The surface we are looking at belongs to AFLEI, an elastase inhibitor from Aspergillus flavus. The binder, a nanobody, covered parts of two helices and the loop between them, a patch of mixed acidic, polar and hydrophobic side chains.

The target sequence was: DPATCEKEAQFVKQELIGQPYTDAVANALQSNPIRVLHPGDMITMEYIASRLNIQVNENNEIISAHCA

The starting nanobody was: EVQLVESGGGVVQPGGSLRLSCAASGFTLSNYGMYWYRQAAGIERELIASIYTGGRTIYVDSVKGRFTISRDNSENTMYLQMNSLRAEDTGLYYCAKRLYPPGVVTTGFRSSLYWGQGTLVTVSS

Predicted starting complex, target first:
């Protein structure tokens, strides 16, 4: 659901930046699918409005989120 | 000045309940992400519950369904209701505040927290 993804992307960007991406965080999110982006990952260029992308740094800490 | 004062810890039997309080001063509690951590002897502090500015909560699996984090903005106080307590819940319980308002990028989450002094919970028959 794109609306859920948009709402959750904002939650992540506003509240979770710097926090480790853990099972507790993942289980609290309703978006489906969720894609976790690590430094250097090769990813598909397809656009999926309901897919929550969570970008983490090398320490598994959240640095951004968006729907695509 | 920022202060967090935990209270409500004590000795309780397995299956019992406790409510912890975290009285905040020097800031408006609802403007920051707020957290409960616990530390058992010989183990690193672990995050167990979070409450965010919009009221959304996140729990680790080991406490989900048994513990409830909440806040009372009029008293500037956060709570942890702990039900169905088990021996493995024994430890020192800390409340914590993000140092920065939401949206600030950091590279170290634990270093971005301000800690209370802790309140001891002992679950023992």
């Amino acid at each position: 659901d794109p609306a859920t993804c948009e709402k959750e992307a904002q939650f992540v960007k506003q509240e979770l930046i710097g926090q480790p991406y853990t099972d507790a965080v993942a289980n609290a999110l309703q978006s489906n699918p969720i894609r976790v982006l690590h430094p250097g990952d090769m990813i598909t260029m397809e656009y999926i409005a309901s897919r929550l992308n969570i970008q983490v740094n090398e320490n598994n800490e959240i640095i951004s989120a968006h729907c695509a | 000045e920022v202060q967090l004062v935990e209270s409500g810890g004590g000795v309780v039997q397995p299956g019992g309940s406790l409510r912890l309080s975290c009285a905040a001063s020097g800031f408006t509690l609802s403007n920051y992400g707020m957290y409960w951590y616990r530390q058992a002897a010989g183990i690193e502090r672990e995050l167990i519950a979070s409450i965010y500015t919009g009221g959304r909560t996140i729990y680790v699996d080991s406490v989900k369904g048994r513990f409830t984090i909440s806040r009372d903005n009029s008293e500037n106080t956060m709570y942890l209701q702990m039900n169905s307590l088990r021996a493995e819940d024994t430890g020192l319980y800390y409340c914590a505040k993000r140092l920065y308002p939401p949206g600030v990028v950091t590279t170290g989450f634990r270093s971005s927290l301000y800690w209370g002094q802790g309140t001891l919970v002992t679950v023992s028959s």

Numbering is sequential along each chain, with no antibody scheme. Every structure and every effect on binding here was computed, and none was measured.

At the start, the binder's CDR2 loop lay against target Glu8, Phe11 and Glu15, while CDR3 followed the target from Gln14 to Pro20. Each trial mutated the best design so far, which I will call the template.

The first trial was Gly103Tyr, in CDR3, where the glycine shared a backbone hydrogen bond with target Gln14. The mutation left the predicted hold on the target tighter, and this design became the template. The tyrosine found no lasting partner, but binder Pro102 now rested against target Gln14 and Glu15, so the benefit may have come from a shift in the loop.

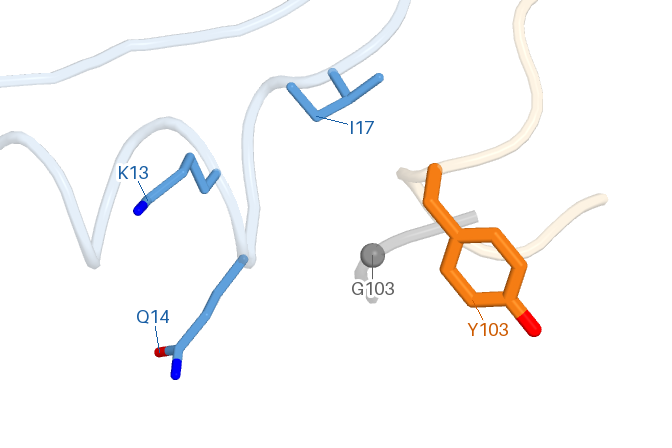
Gly103Tyr near target Lys13, Gln14 and Ile17, with the old residue gray, the new one orange and the target's residues blue. Dashes in these pictures mark polar contacts in a single prediction; the text follows the consensus of the predictions, so the two can differ.

Tyr59Val changed a CDR2 residue that only grazed target Ala24. Compared with the template, this binder showed a large loss of predicted affinity. It could not be placed reliably on the target. So faint a contact hardly explains that, though the ring may have supported the nanobody's own structure.

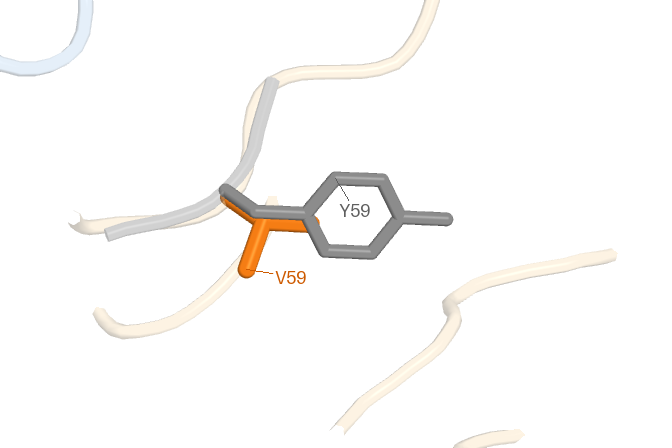
Tyr59Val, with no target residue near enough to draw.

Pro102Val replaced the proline lying against target Gln14 and Glu15. Swapped into the template, it scarcely altered modelled binding and was not kept. The valine made no stable contact, and binder Arg56 lost its salt bridge to target Glu8. New contacts with target Ile17 and Gln19 may have compensated.

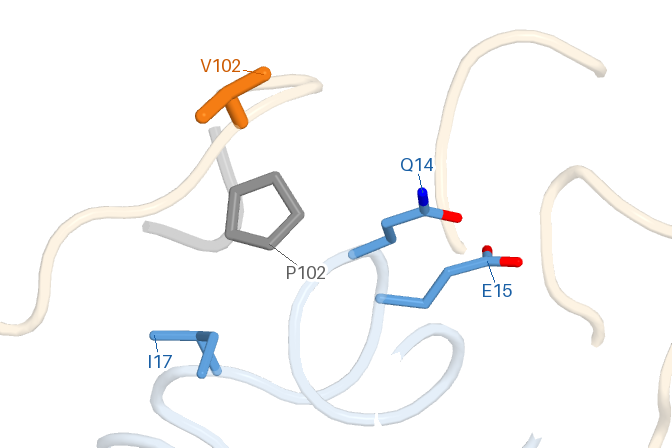
Pro102Val beside target Gln14, Glu15 and Ile17.

The next trial combined Tyr52Asn, Arg56Ile and Pro102His. The tyrosine had touched target Phe11, Glu15 and Leu16 and hydrogen-bonded to Gln19, the arginine had engaged target Glu8 and Phe11, and the proline had met target Gln14 and Glu15. Scoring suggested far poorer binding. No dependable pose emerged. Giving up an aromatic ring, a charge pair and a rigid residue together was probably too much, but we cannot apportion the blame.

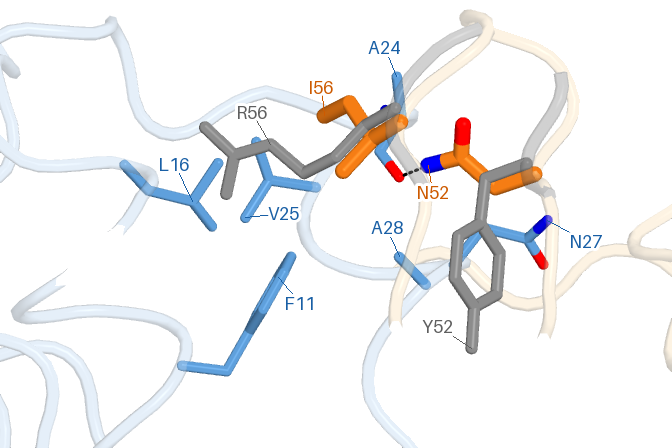
Tyr52Asn and Arg56Ile near target Phe11, Leu16, Ala24 and Ala28, with the old binder overlaid on the new pose.

Phe109Trp enlarged a CDR3 ring that sat against target Gln19 and Pro20. It left the computed grip tighter and entered the template. The tryptophan kept both contacts, reached target Gly18, and made a backbone hydrogen bond to target Glu61. The broader ring plausibly covered more of the loop, whose glycine leaves the backbone accessible.

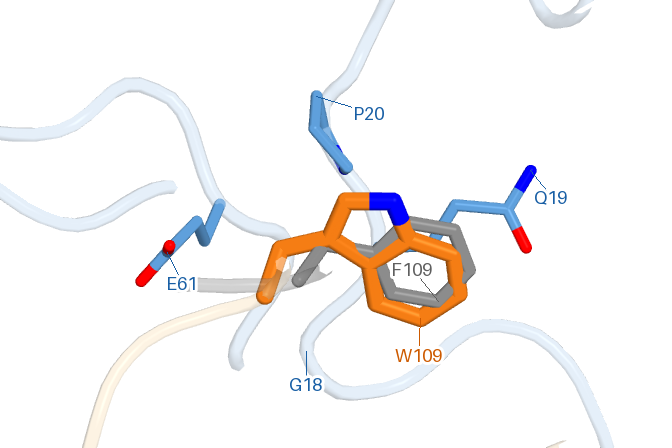
Phe109Trp with target Gly18, Gln19, Pro20 and Glu61.

Val105Tyr altered a residue that just brushed target Ile17. The binder carrying it showed essentially no change in predicted affinity, so valine stayed. The tyrosine lay on target Gly18 and hydrogen-bonded to Glu61, but an exposed bond may only repay the cost of displacing water.

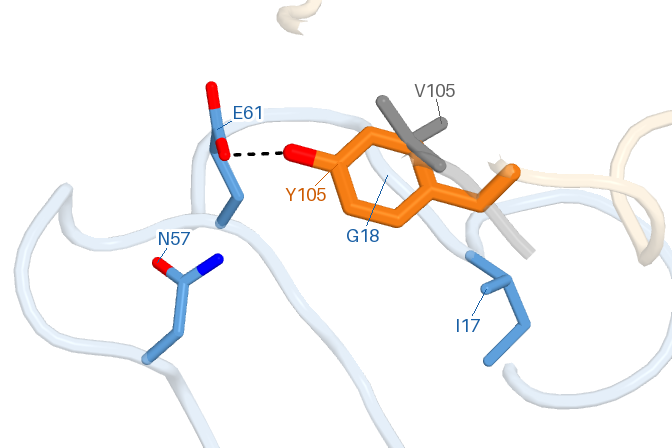
Val105Tyr among target Ile17, Gly18, Asn57 and Glu61.

Leu99Lys, Tyr103Gly and Ser111Leu came together, at three CDR3 positions without a stable target contact. They left modelled binding about where it was, and the template stood. Gly103 regained its backbone bond to target Gln14, while the bond to target Glu61 passed from binder Trp109 to Gly108. Opposing effects may have cancelled.

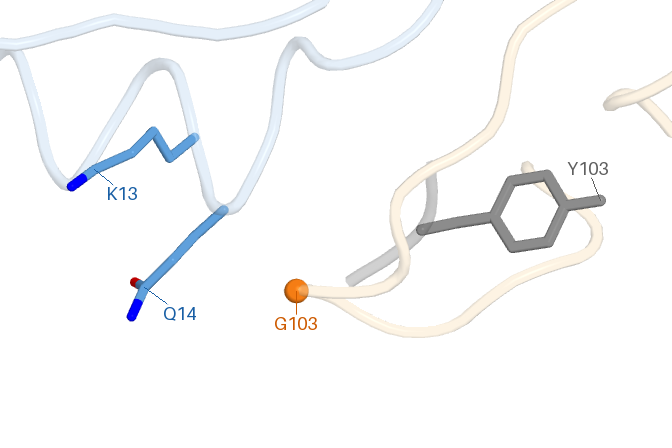
Tyr103Gly near target Lys13 and Gln14, with the old binder overlaid on the new pose.

Thr53Ser trimmed a CDR2 residue that packed against target Glu15 and hydrogen-bonded to it through both backbone and side chain. Scoring pointed to much poorer binding. Serine kept both bonds but lost the packing, and new CDR3 contacts did not make up for it. Threonine's methyl group probably filled space and helped orient the hydroxyl.

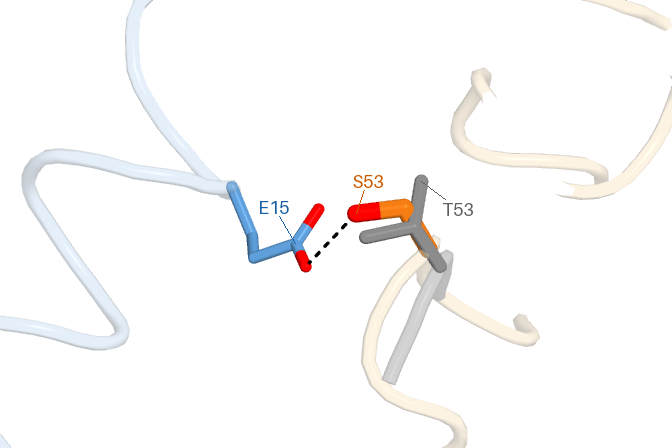
Thr53Ser beside target Glu15.

Ser111Leu was then tried alone, at a serine with no regular partner on the target. It left the predicted hold far looser than the template's. There was no trustworthy pose, so contacts cannot tell us why. Perhaps this version of CDR3 could not accommodate the extra bulk.

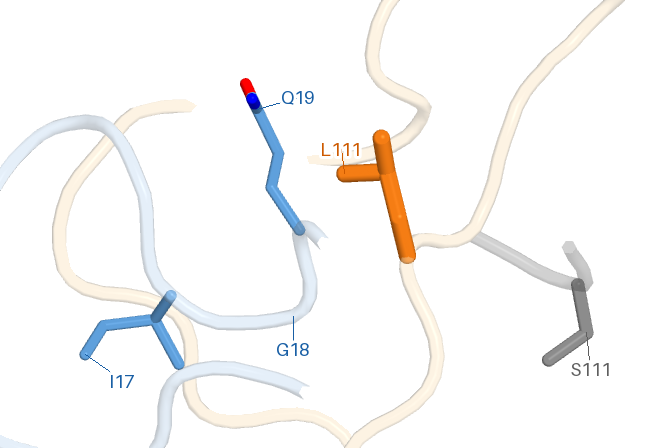
Ser111Leu near target Ile17, Gly18 and Gln19, with the old binder overlaid on the new pose.

Trp109Lys replaced the ring covering target Gly18, Gln19 and Pro20. Against the template, this binder showed a steep loss of expected affinity. Its placement became uncertain, presumably because a flexible, charged chain could not supply a flat packing face.

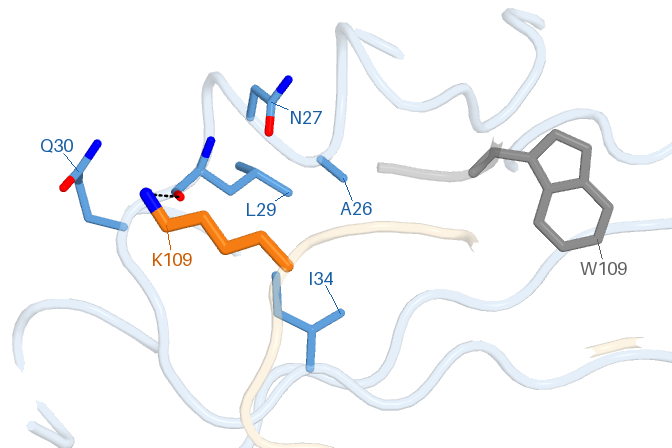
Trp109Lys near target Ala26, Asn27, Leu29, Gln30 and Ile34, with the old binder overlaid on the new pose.

Trp109Ile put a branched hydrocarbon in place of that same ring on the target loop. The swap severely impaired computed binding. Again no pose was convincing, which suggests that this position needed an aromatic shape as well as hydrophobicity.

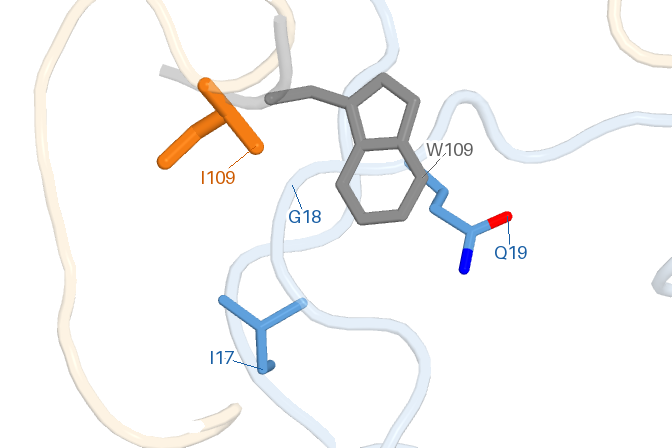
Trp109Ile near target Ile17, Gly18 and Gln19, with the old binder overlaid on the new pose.

Tyr100Val, Tyr103Gly and Trp109Phe followed as a set. Neither tyrosine had a settled target contact, while the tryptophan spanned target Gly18 to Pro20 and bonded through its backbone to Glu61. Scoring suggested better binding, and all three entered the template. Phe109 preserved those contacts, Gly103 skimmed target Lys13, Gln14 and Ile17, and Val100 found no partner.

Notice that two of these mutations restored starting residues, leaving Tyr100Val as the only difference from the original nanobody. The advantage over the start therefore traced to valine, probably through an indirect effect on the shape of CDR3.

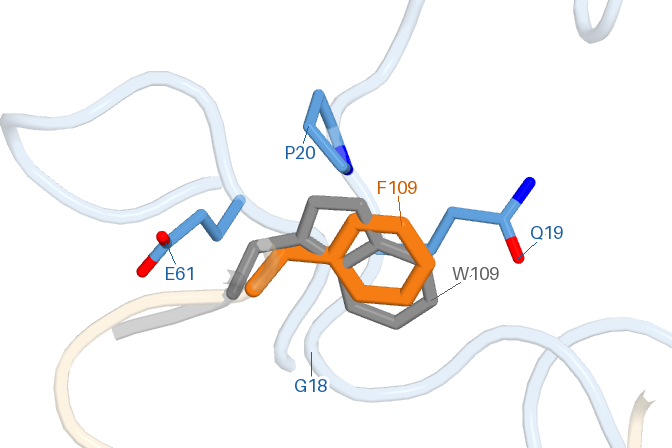
Trp109Phe with target Gly18, Gln19, Pro20 and Glu61.

Thr53Lys returned to the threonine that both bonded to and packed against target Glu15. It left the modelled grip much looser. Despite its complementary charge, lysine formed no salt bridge and kept only the backbone bond. As with serine, the likely cost was the loss of threonine's close fit.

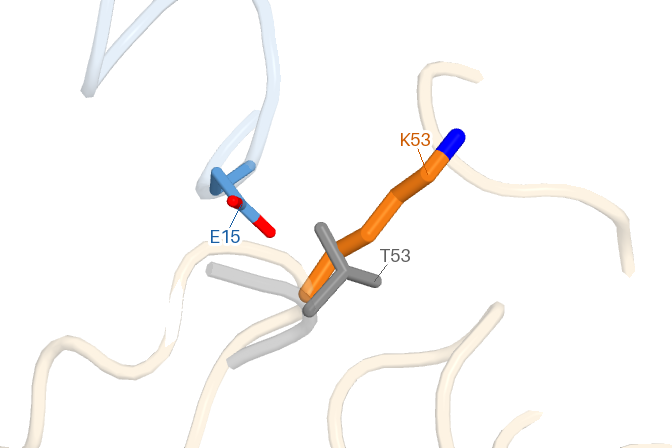
Thr53Lys beside target Glu15.

Arg98Phe changed the CDR3 arginine that hydrogen-bonded to the backbone of target Ile17. Relative to the template, predicted affinity fell sharply. The binder had no well-defined placement. Phenylalanine's ring cannot donate that bond, so an anchor may have been lost.

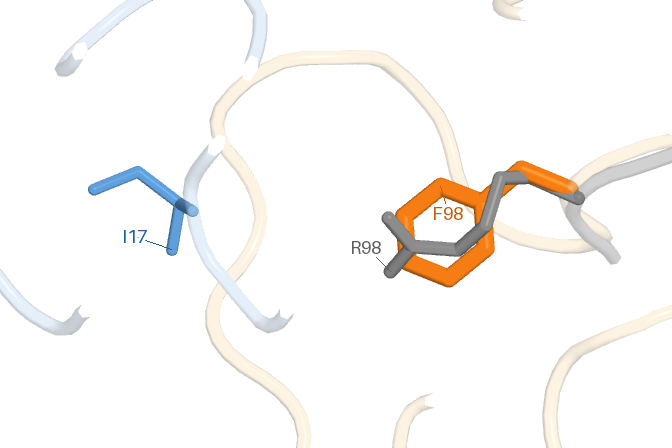
Arg98Phe beside target Ile17.

Gly108Lys added a side chain where the binder lightly touched target Glu61. Introduced into the template, it impaired predicted binding. The lysine merely grazed target Asn59 and Glu61, apparently gaining too little to repay the loss of glycine's backbone freedom.

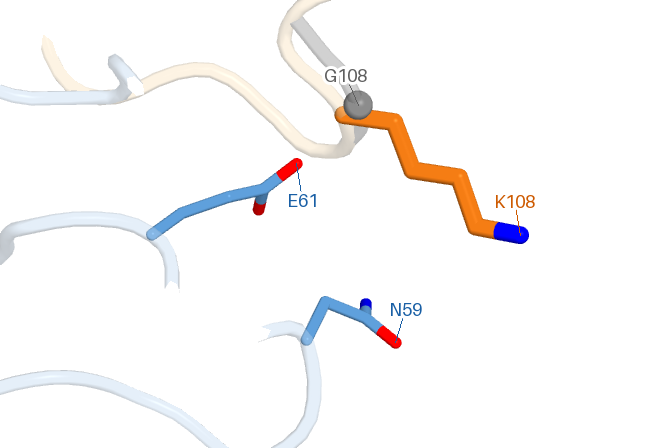
Gly108Lys near target Asn59 and Glu61.

Gly108Arg placed another positive residue at that glycine by target Glu61. Scoring indicated far poorer binding. The arginine bonded to the glutamate only through backbone, with no salt bridge. Both substitutions suggest that smallness or flexibility mattered more here than charge.

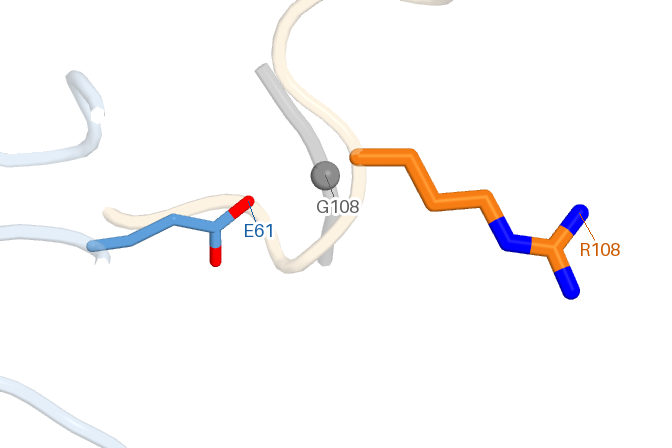
Gly108Arg near target Glu61.

Ser111Leu came up again, now alongside Val100, Gly103 and Phe109, with the serine still lacking a stable target contact. It left the predicted hold tighter and was kept. The leucine settled on target Gly18 and Gln19, binder Phe109 traded target Gln19 for Ile17, and binder Arg98 gained a bond to the backbone of target Glu15. The same mutation had been very costly alongside Tyr100, Tyr103 and Trp109, so the surrounding loop probably decided whether leucine could fit.

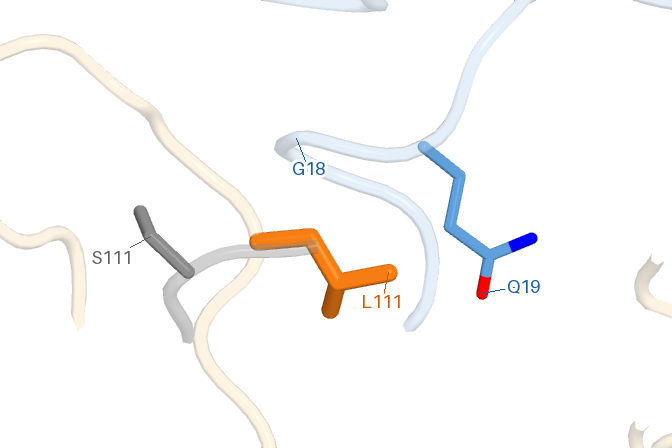
Ser111Leu near target Gly18 and Gln19, with the old binder overlaid on the new pose.

That design was the best overall, and its sequence was: EVQLVESGGGVVQPGGSLRLSCAASGFTLSNYGMYWYRQAAGIERELIASIYTGGRTIYVDSVKGRFTISRDNSENTMYLQMNSLRAEDTGLYYCAKRLVPPGVVTTGFRLSLYWGQGTLVTVSS

It differed from the start only by Tyr100Val and Ser111Leu, yet its predicted binding was far better, with moderate confidence in the modelled interface.

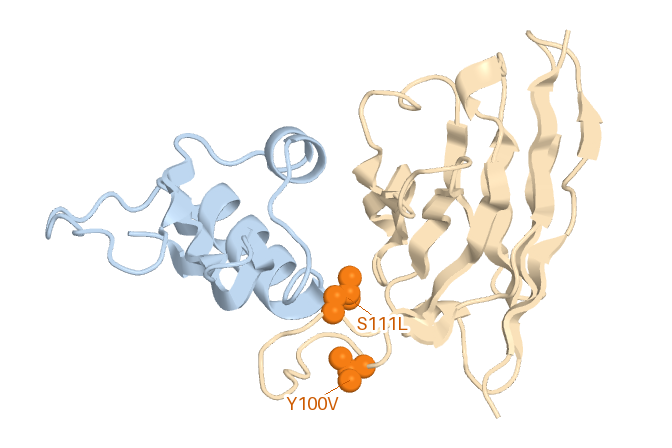
The final complex, with the target pale blue, the binder pale orange, and the side chains of Val100 and Leu111 as orange spheres.

So what does this target want from a binder? In CDR2, the predictions favored an aromatic Tyr52 over target Phe11, Glu15 and Leu16, with Thr53 fitted closely to Glu15. Binder Arg56 paired with target Glu8, and hydrophobic Ile58 covered target Phe11, Ala24 and Ala28, although of these four positions only 53 was tested alone. In CDR3, they favored Arg98 donating hydrogen bonds to the target backbone, an aromatic ring at 109, glycine at 108 and valine at 100. Leucine at 111, over target Gly18 and Gln19, helped in the loop that also carried Val100, Gly103 and Phe109.

The predictions argued against replacing binder Tyr59 with valine, removing the ring at 109, or adding long positive side chains at 53 or 108 simply because a target glutamate lay nearby.